The binder covered a mostly helical face of a signal transduction histidine kinase from Ilyonectria; the sequence used may be just one domain of that protein. Phenylalanines, methionines and isoleucines made part of this face greasy, with serines, glutamines and charged residues among and around them. The binder, a 94-residue miniprotein, lay against it with its first and third helices.

Target sequence: MRPDENKLGPIRAAGHAINVDTFAQILQMDDTPEHEFSGAIVFDFLAQTEQSFQSLNRYLEESDLHSLASLGSFMKGSGEMLGLMKFQESCKQLERYGNQLDDDDVSKLDEEFCLDQIRELSGRLKTDFAEVEGPLRAYYSQFRWQGDH

Starting binder: SEEELKEEIDRILDELTDSIKEGFRALRALKNGDPSAESEVRRLIIRIRNLFRRADDLVDRIGLSEDDPEVERQIQFLARLFGRVRDYFERKYG

Computed backbone of the complex, before any changes:
């Protein structure tokens, strides 16, 4: 089902952070005008990512770069599925520092340096997430509501 | 091992993302009457079914004393996602 272009305003306004064409592909999978299918995926992603930020804090406290790299990879993939361009790029940086790699993907970086970079990156990750969470919630608020508690 | 689970999670998520993109290309080809479109759709359905089996295996492995709640949540997220995507493609193409 094709999305109503008049309702895409919140997503288009966030076009610097959300690839509208990628997100619209998920919307086309909906069988109902309420977007129950895509909404379930999006709200599962939002809830999972909020929990992942708690895990990020824990992995930083534990100095667990391997788990930080894995978390970055997971969030990057889930963000890419929804077209969250800025968020997925910041997740790629988390993965890179967790693997102790420089931007050339070859040079090794010191462990304490990577942990410091990830601490600073965590603020940007949260900002990038907020930039897409607001528009995504605004999009779904336009439809008849089912099941959100 | 926990490391093996995390690696499999990452691979499955990447493959799912690619499968969604391929699905939209196949839909466009089918609407355009491309003679190869049916075989592309058939390959996609098989691939999504294989991804679902791998995600279902991960759910079973959670009962093997997984103690990192983040990994458990990731596996549960993937299982829900694959269930939804599998049901969609089987309705449209199966």

All structures were computer models, and every effect on binding was predicted from them, not measured. Each candidate made one swap in the running best, initially the starting binder, and was compared with it.

## Candidate 1: Q74→F

The binder's Q74, on the third helix, rested against the target's F74. With phenylalanine in its place, predicted binding was greatly reduced. The new ring still touched that residue, but the binder's F77 lost contact with it, and two first-helix contacts disappeared. A rigid ring may have crowded its neighbors. The starting binder remained the running best.

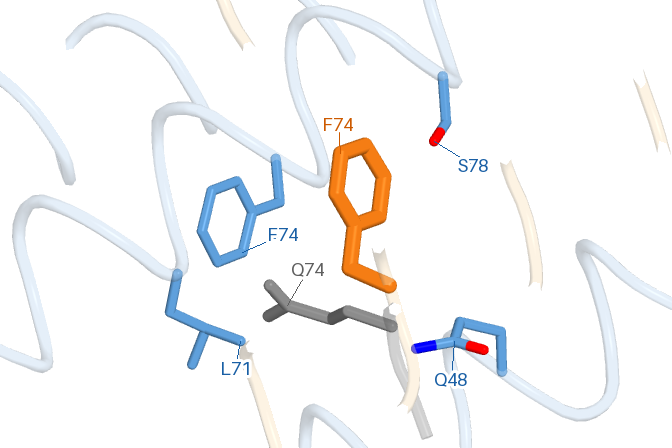
Q74→F near the target's Q48, L71, F74 and S78, with the old side chain gray, the new one orange and target residues blue. Throughout, dashed lines are the polar contacts of just the one model drawn; a bond that most other predictions lack is treated as absent in the text.

## Candidate 2: D10→E

On the first helix, the binder's D10 hydrogen-bonded to the target's S73. Lengthening it to glutamate improved predicted binding. E10 hydrogen-bonded to the target's S70 and packed against S70, S73 and F74, while the binder's D14 gained a salt bridge to the target's K76. The extra reach probably helped, despite lost contacts nearby and closeness to the target's like-charged E95. This became the running best.

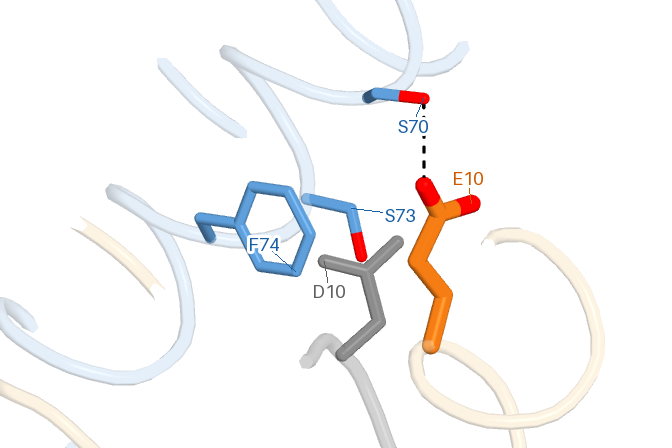
D10→E beside the target's S70, S73 and F74.

## Candidate 3: F77→L

The binder's F77, midway along the third helix, touched the target's I41, D44, F45, Q48 and S78. The leucine version was far less likely to bind, by the model. L77 reached only I41, and the binder shifted on the target. Leucine is hydrophobic too, but was apparently too small to span this site. F77 stayed.

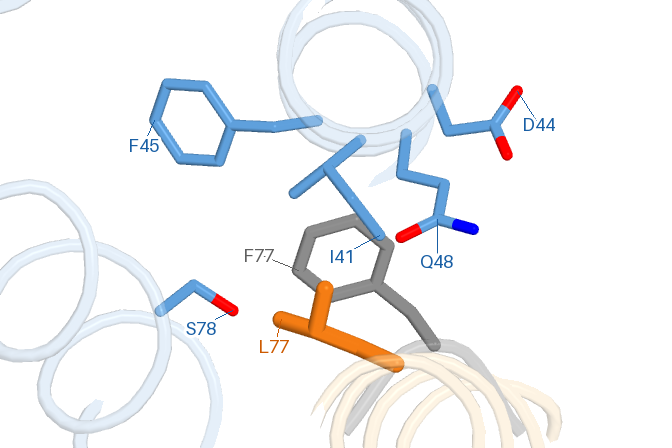
F77→L among the target's I41, D44, F45, Q48 and S78.

## Candidate 4: L78→F

Next door, the binder's L78 packed against the target's F74 and S78. Phenylalanine here reduced predicted binding. It kept both contacts and added the target's G77, but the binder lost contacts with the target's L71 and Q28. The added bulk may have disturbed the fit elsewhere, and the swap was dropped.

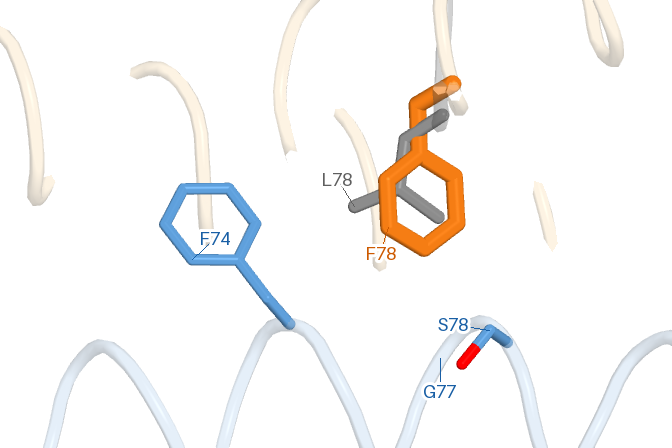
L78→F facing the target's F74, G77 and S78.

## Candidate 5: R28→Y

Late in the first helix, the binder's R28 hydrogen-bonded to the target's Q25. Tyrosine made the design more likely to bind, by the model. Its ring lay against the target's Q25 and Q28, whose flat amides can pack well on an aromatic face. That packing was a plausible cause, though the whole binder also moved, and its E10 now hydrogen-bonded to the target's H66. Y28 joined E10 in the running best.

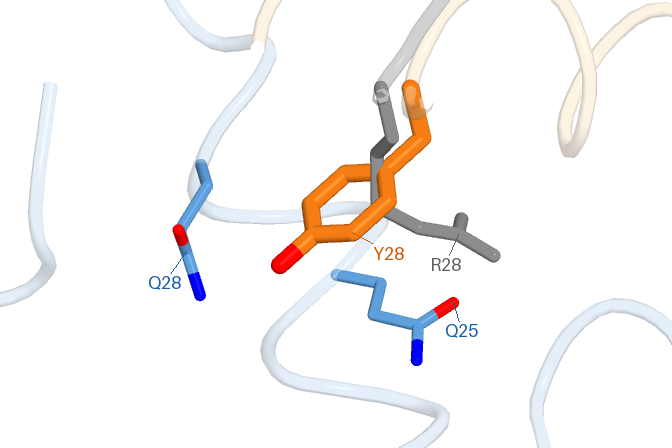
R28→Y by the target's Q25 and Q28, with the old binder laid onto the new pose.

## Candidate 6: K21→I

The binder's K21, on the first helix, formed a salt bridge with the target's E80 and touched M81. Predicted binding was about the same with isoleucine. I21 gave up the charge pair and packed against the target's G77 and M81, so hydrophobic contact may have made up the difference. With no clear gain, K21 stayed.

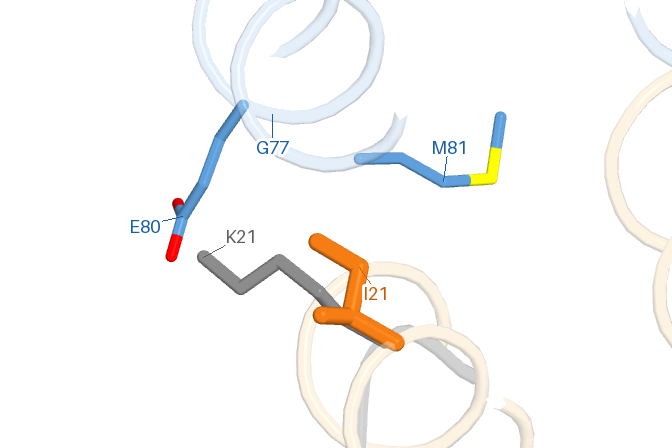
K21→I near the target's G77, E80 and M81.

## Candidate 7: F77→Y

The binder's F77 now lay against the target's D44, F45, Q48, F74 and S78. Adding a hydroxyl to make tyrosine left predicted binding essentially unchanged. Y77 kept all these partners except S78. Set beside the leucine result, this suggested that the site needed a broad aromatic ring. The running best kept phenylalanine.

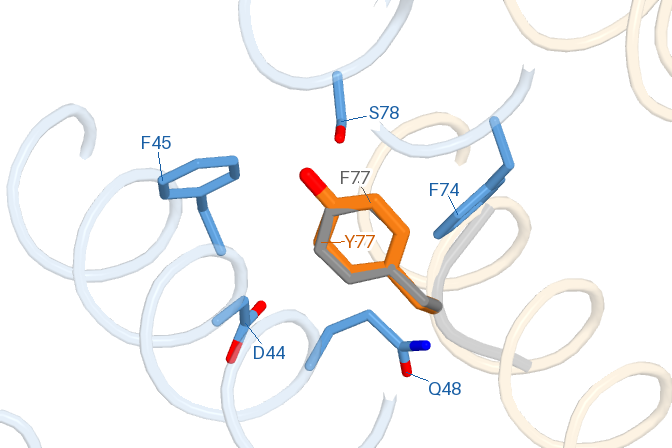
F77→Y among the target's D44, F45, Q48, F74 and S78.

## Candidate 8: R84→Y

Farther along the third helix, the binder's R84 packed on the target's A40 and I41 and formed a salt bridge with D44. The tyrosine version was about as likely to bind, by the model. Y84 covered the same residues and hydrogen-bonded to D44, so a long side chain with a polar tip seemed sufficient without the charge. R84 was retained.

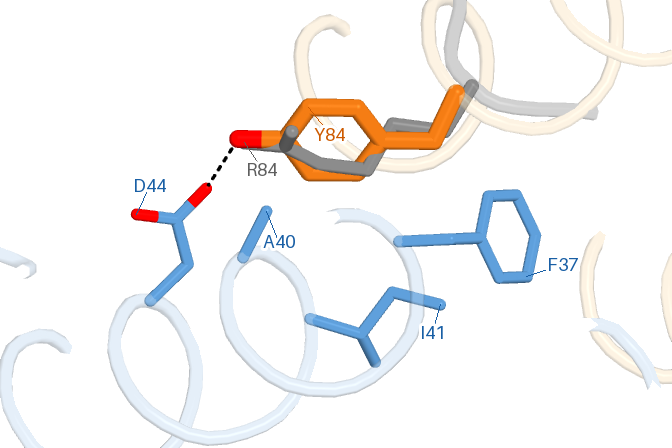
R84→Y beside the target's F37, A40, I41 and D44.

## Candidate 9: Y88→K

The binder's Y88, late in the third helix, touched the target's M29 and F37 and hydrogen-bonded to the M29 backbone. Lysine made little difference to predicted binding. It preserved those interactions, its carbon chain presumably standing in for the ring. An added salt bridge to the target's D31 brought no evident benefit, and Y88 stayed.

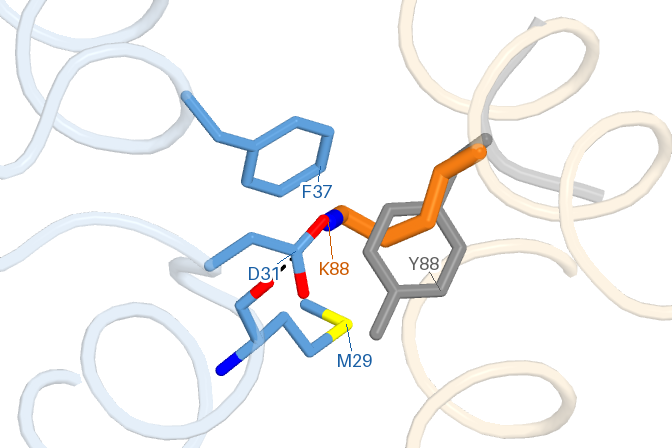
Y88→K near the target's M29, D31 and F37.

## Candidate 10: L27→F

The binder's L27, on the first helix, rested on the target's M29. Predicted binding was sharply reduced when it became phenylalanine. The ring still touched M29, while the binder's F24 lost contact with the target's F37. Crowding was possible, but these small changes did not explain so large a drop. The swap was discarded.

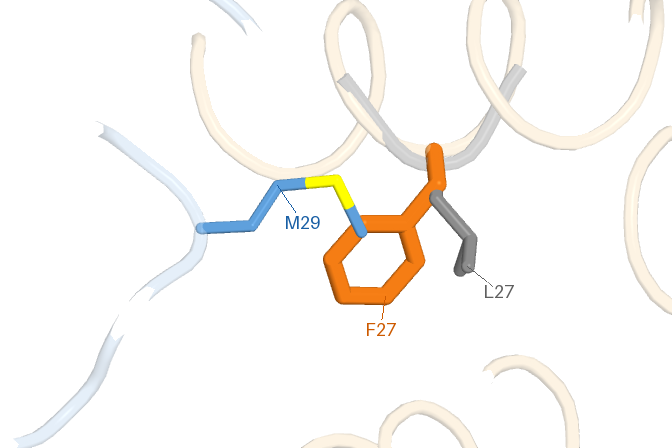
L27→F against the target's M29.

## Candidate 11: F24→L

One turn earlier, the binder's F24 sat among the target's I26, M29, F37 and I41. Shrinking it to leucine left predicted binding roughly unchanged. L24 touched only the target's I26 and M81, but the binder's R25 gained hydrogen bonds to the backbone of the target's E80 and M81, perhaps compensating. F24 remained.

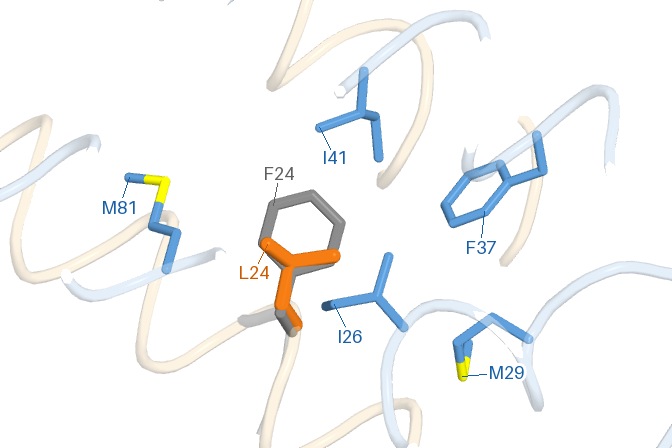
F24→L among the target's I26, M29, F37, I41 and M81.

## Candidate 12: P69→Q

At the start of the third helix, the binder's P69 only grazed the target's R58. By the model, glutamine left the design about as likely to bind. Q69 found no lasting partner, suggesting that this position contributed little directly. The swap was not adopted.

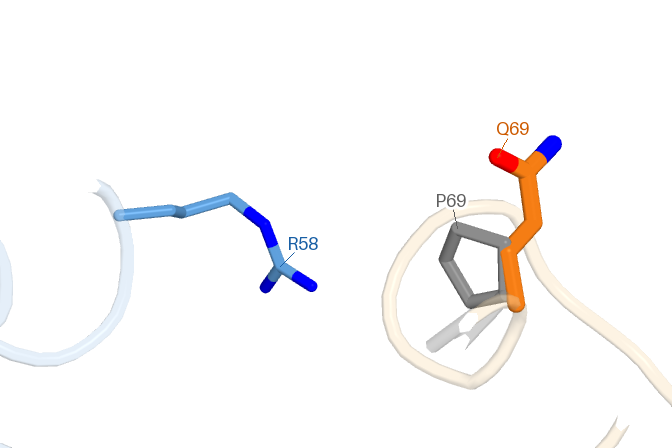
P69→Q near the target's R58.

## Candidate 13: K92→N

Near the binder's C-terminus, K92 formed a salt bridge with D31 in a target loop. Asparagine had no clear effect on predicted binding. The shorter, neutral side chain hardly reached D31. A salt bridge at the rim competes with water, which may explain why it was dispensable. K92 stayed.

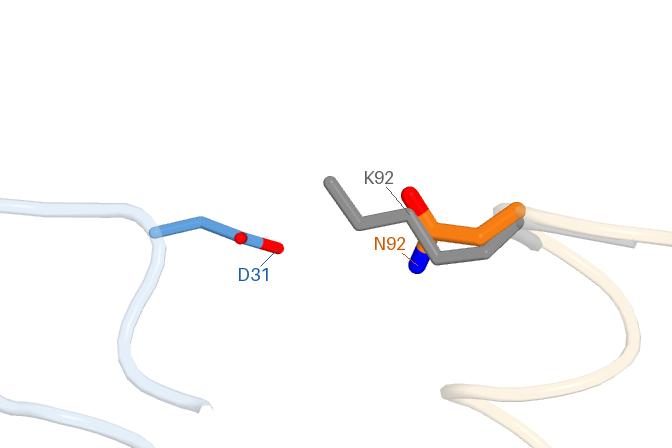
K92→N beside the target's D31.

## Candidate 14: R84→G

This swap removed the side chain of the binder's R84, which spanned the target's A40, I41 and D44. The candidate was less likely to bind, by the model. Glycine merely brushed the target's F37, losing both the packing and the polar link that tyrosine had preserved. It may also have loosened the helix. Arginine was kept.

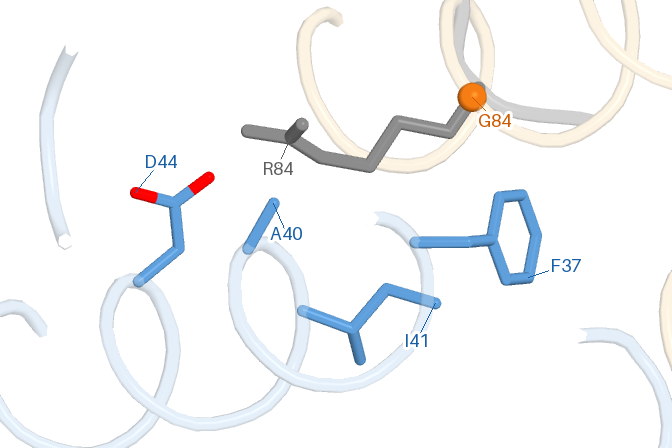
R84→G near the target's F37, A40, I41 and D44.

## Candidate 15: Y28→F

The binder's Y28 lay against the target's Q25 and Q28. Without its hydroxyl, predicted binding was practically unchanged. Phenylalanine packed on both glutamines, supporting the idea that the ring accounted for the earlier gain. The running best kept Y28.

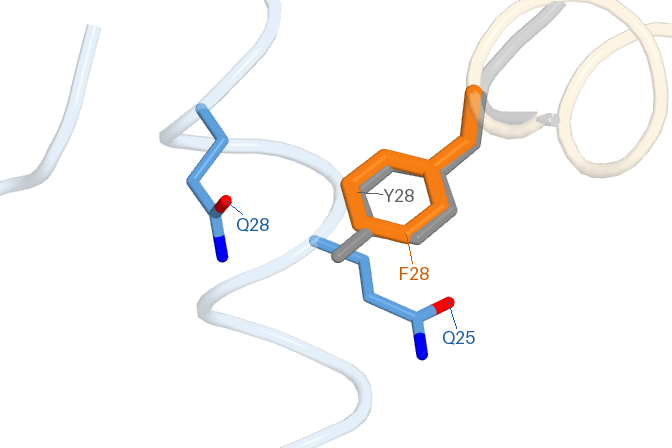
Y28→F against the target's Q25 and Q28.

## Candidate 16: R91→H

Like its neighbor K92, the binder's R91 paired with the target's D31. Predicted binding held steady with histidine. H91 made no consistent contact with the target, so either salt bridge seemed expendable while the other basic residue remained. R91 stayed.

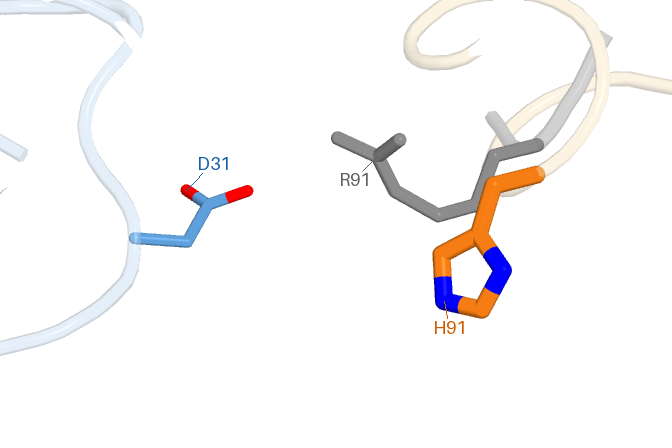
R91→H near the target's D31.

## Candidate 17: R73→K

The binder's R73, on the third helix, touched the target's Q51, hydrogen-bonded to S55 and sat near the like-charged R58. Lysine left predicted binding much as it was. K73 packed on Q51 and hydrogen-bonded to it instead, apparently an even trade. The swap was not carried forward.

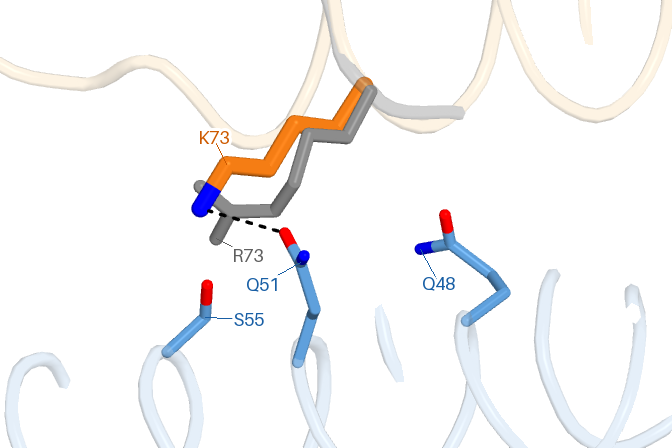
R73→K beside the target's Q48, Q51 and S55.

## Candidate 18: E10→W

The binder's E10 packed against the target's H66 and S70, hydrogen-bonding to H66. With tryptophan, the design was about equally likely to bind, by the model. W10 touched both residues and hydrogen-bonded to S70, suggesting that reach mattered more than negative charge. E10 stayed.

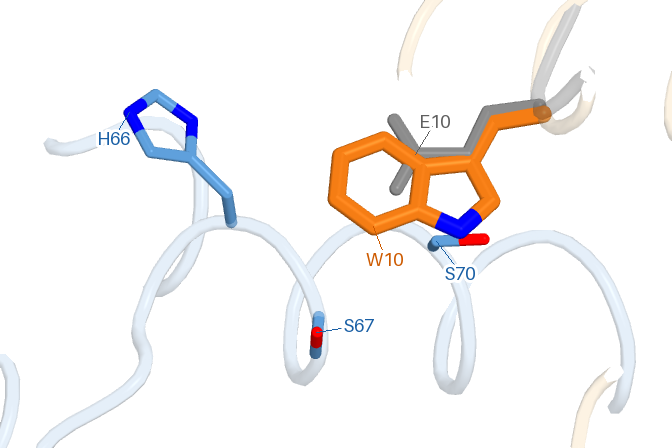
E10→W near the target's H66, S67 and S70.

## The final design

The best design overall was candidate 5, carrying D10→E and R28→Y. Its predicted binding was greatly improved over the start, and its interface was modelled with confidence.

Final binder: SEEELKEEIERILDELTDSIKEGFRALYALKNGDPSAESEVRRLIIRIRNLFRRADDLVDRIGLSEDDPEVERQIQFLARLFGRVRDYFERKYG

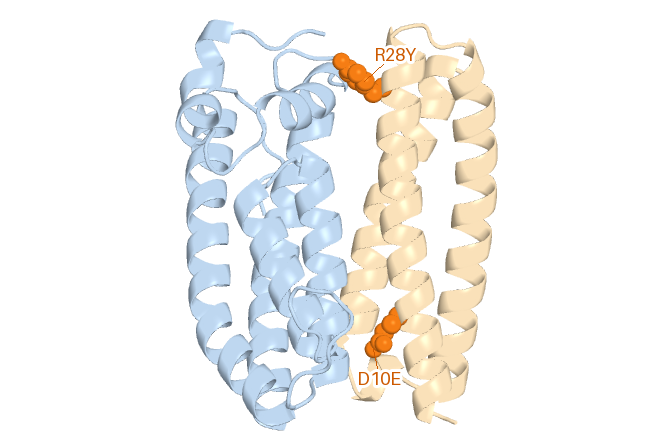
The final complex, with the target pale blue, the binder pale orange and the side chains that differ from the start as orange spheres.

## What the target wanted

The predictions favored aromatic rings at two binder positions: 77, against the target's F45, Q48 and F74, and 28, against its Q25 and Q28. Phenylalanine or tyrosine served at either. They also favored a side chain longer than aspartate at binder position 10, near the target's H66 and S70, and a long one with a polar tip at 84, reaching across the target's I41 to D44.

Binder positions 21, 24, 69, 73, 88, 91 and 92 each tolerated the one swap tried, so no single salt bridge to the target's E80 or D31 appeared essential. The binder's D68, E70 and L81 also sat in the interface but were never varied.

The changes to avoid, by the model, were leucine at binder position 77, glycine at 84, and phenylalanine at 27, 74 or 78. At those last three, the smaller original side chains fared better, even though each faced a hydrophobic target residue.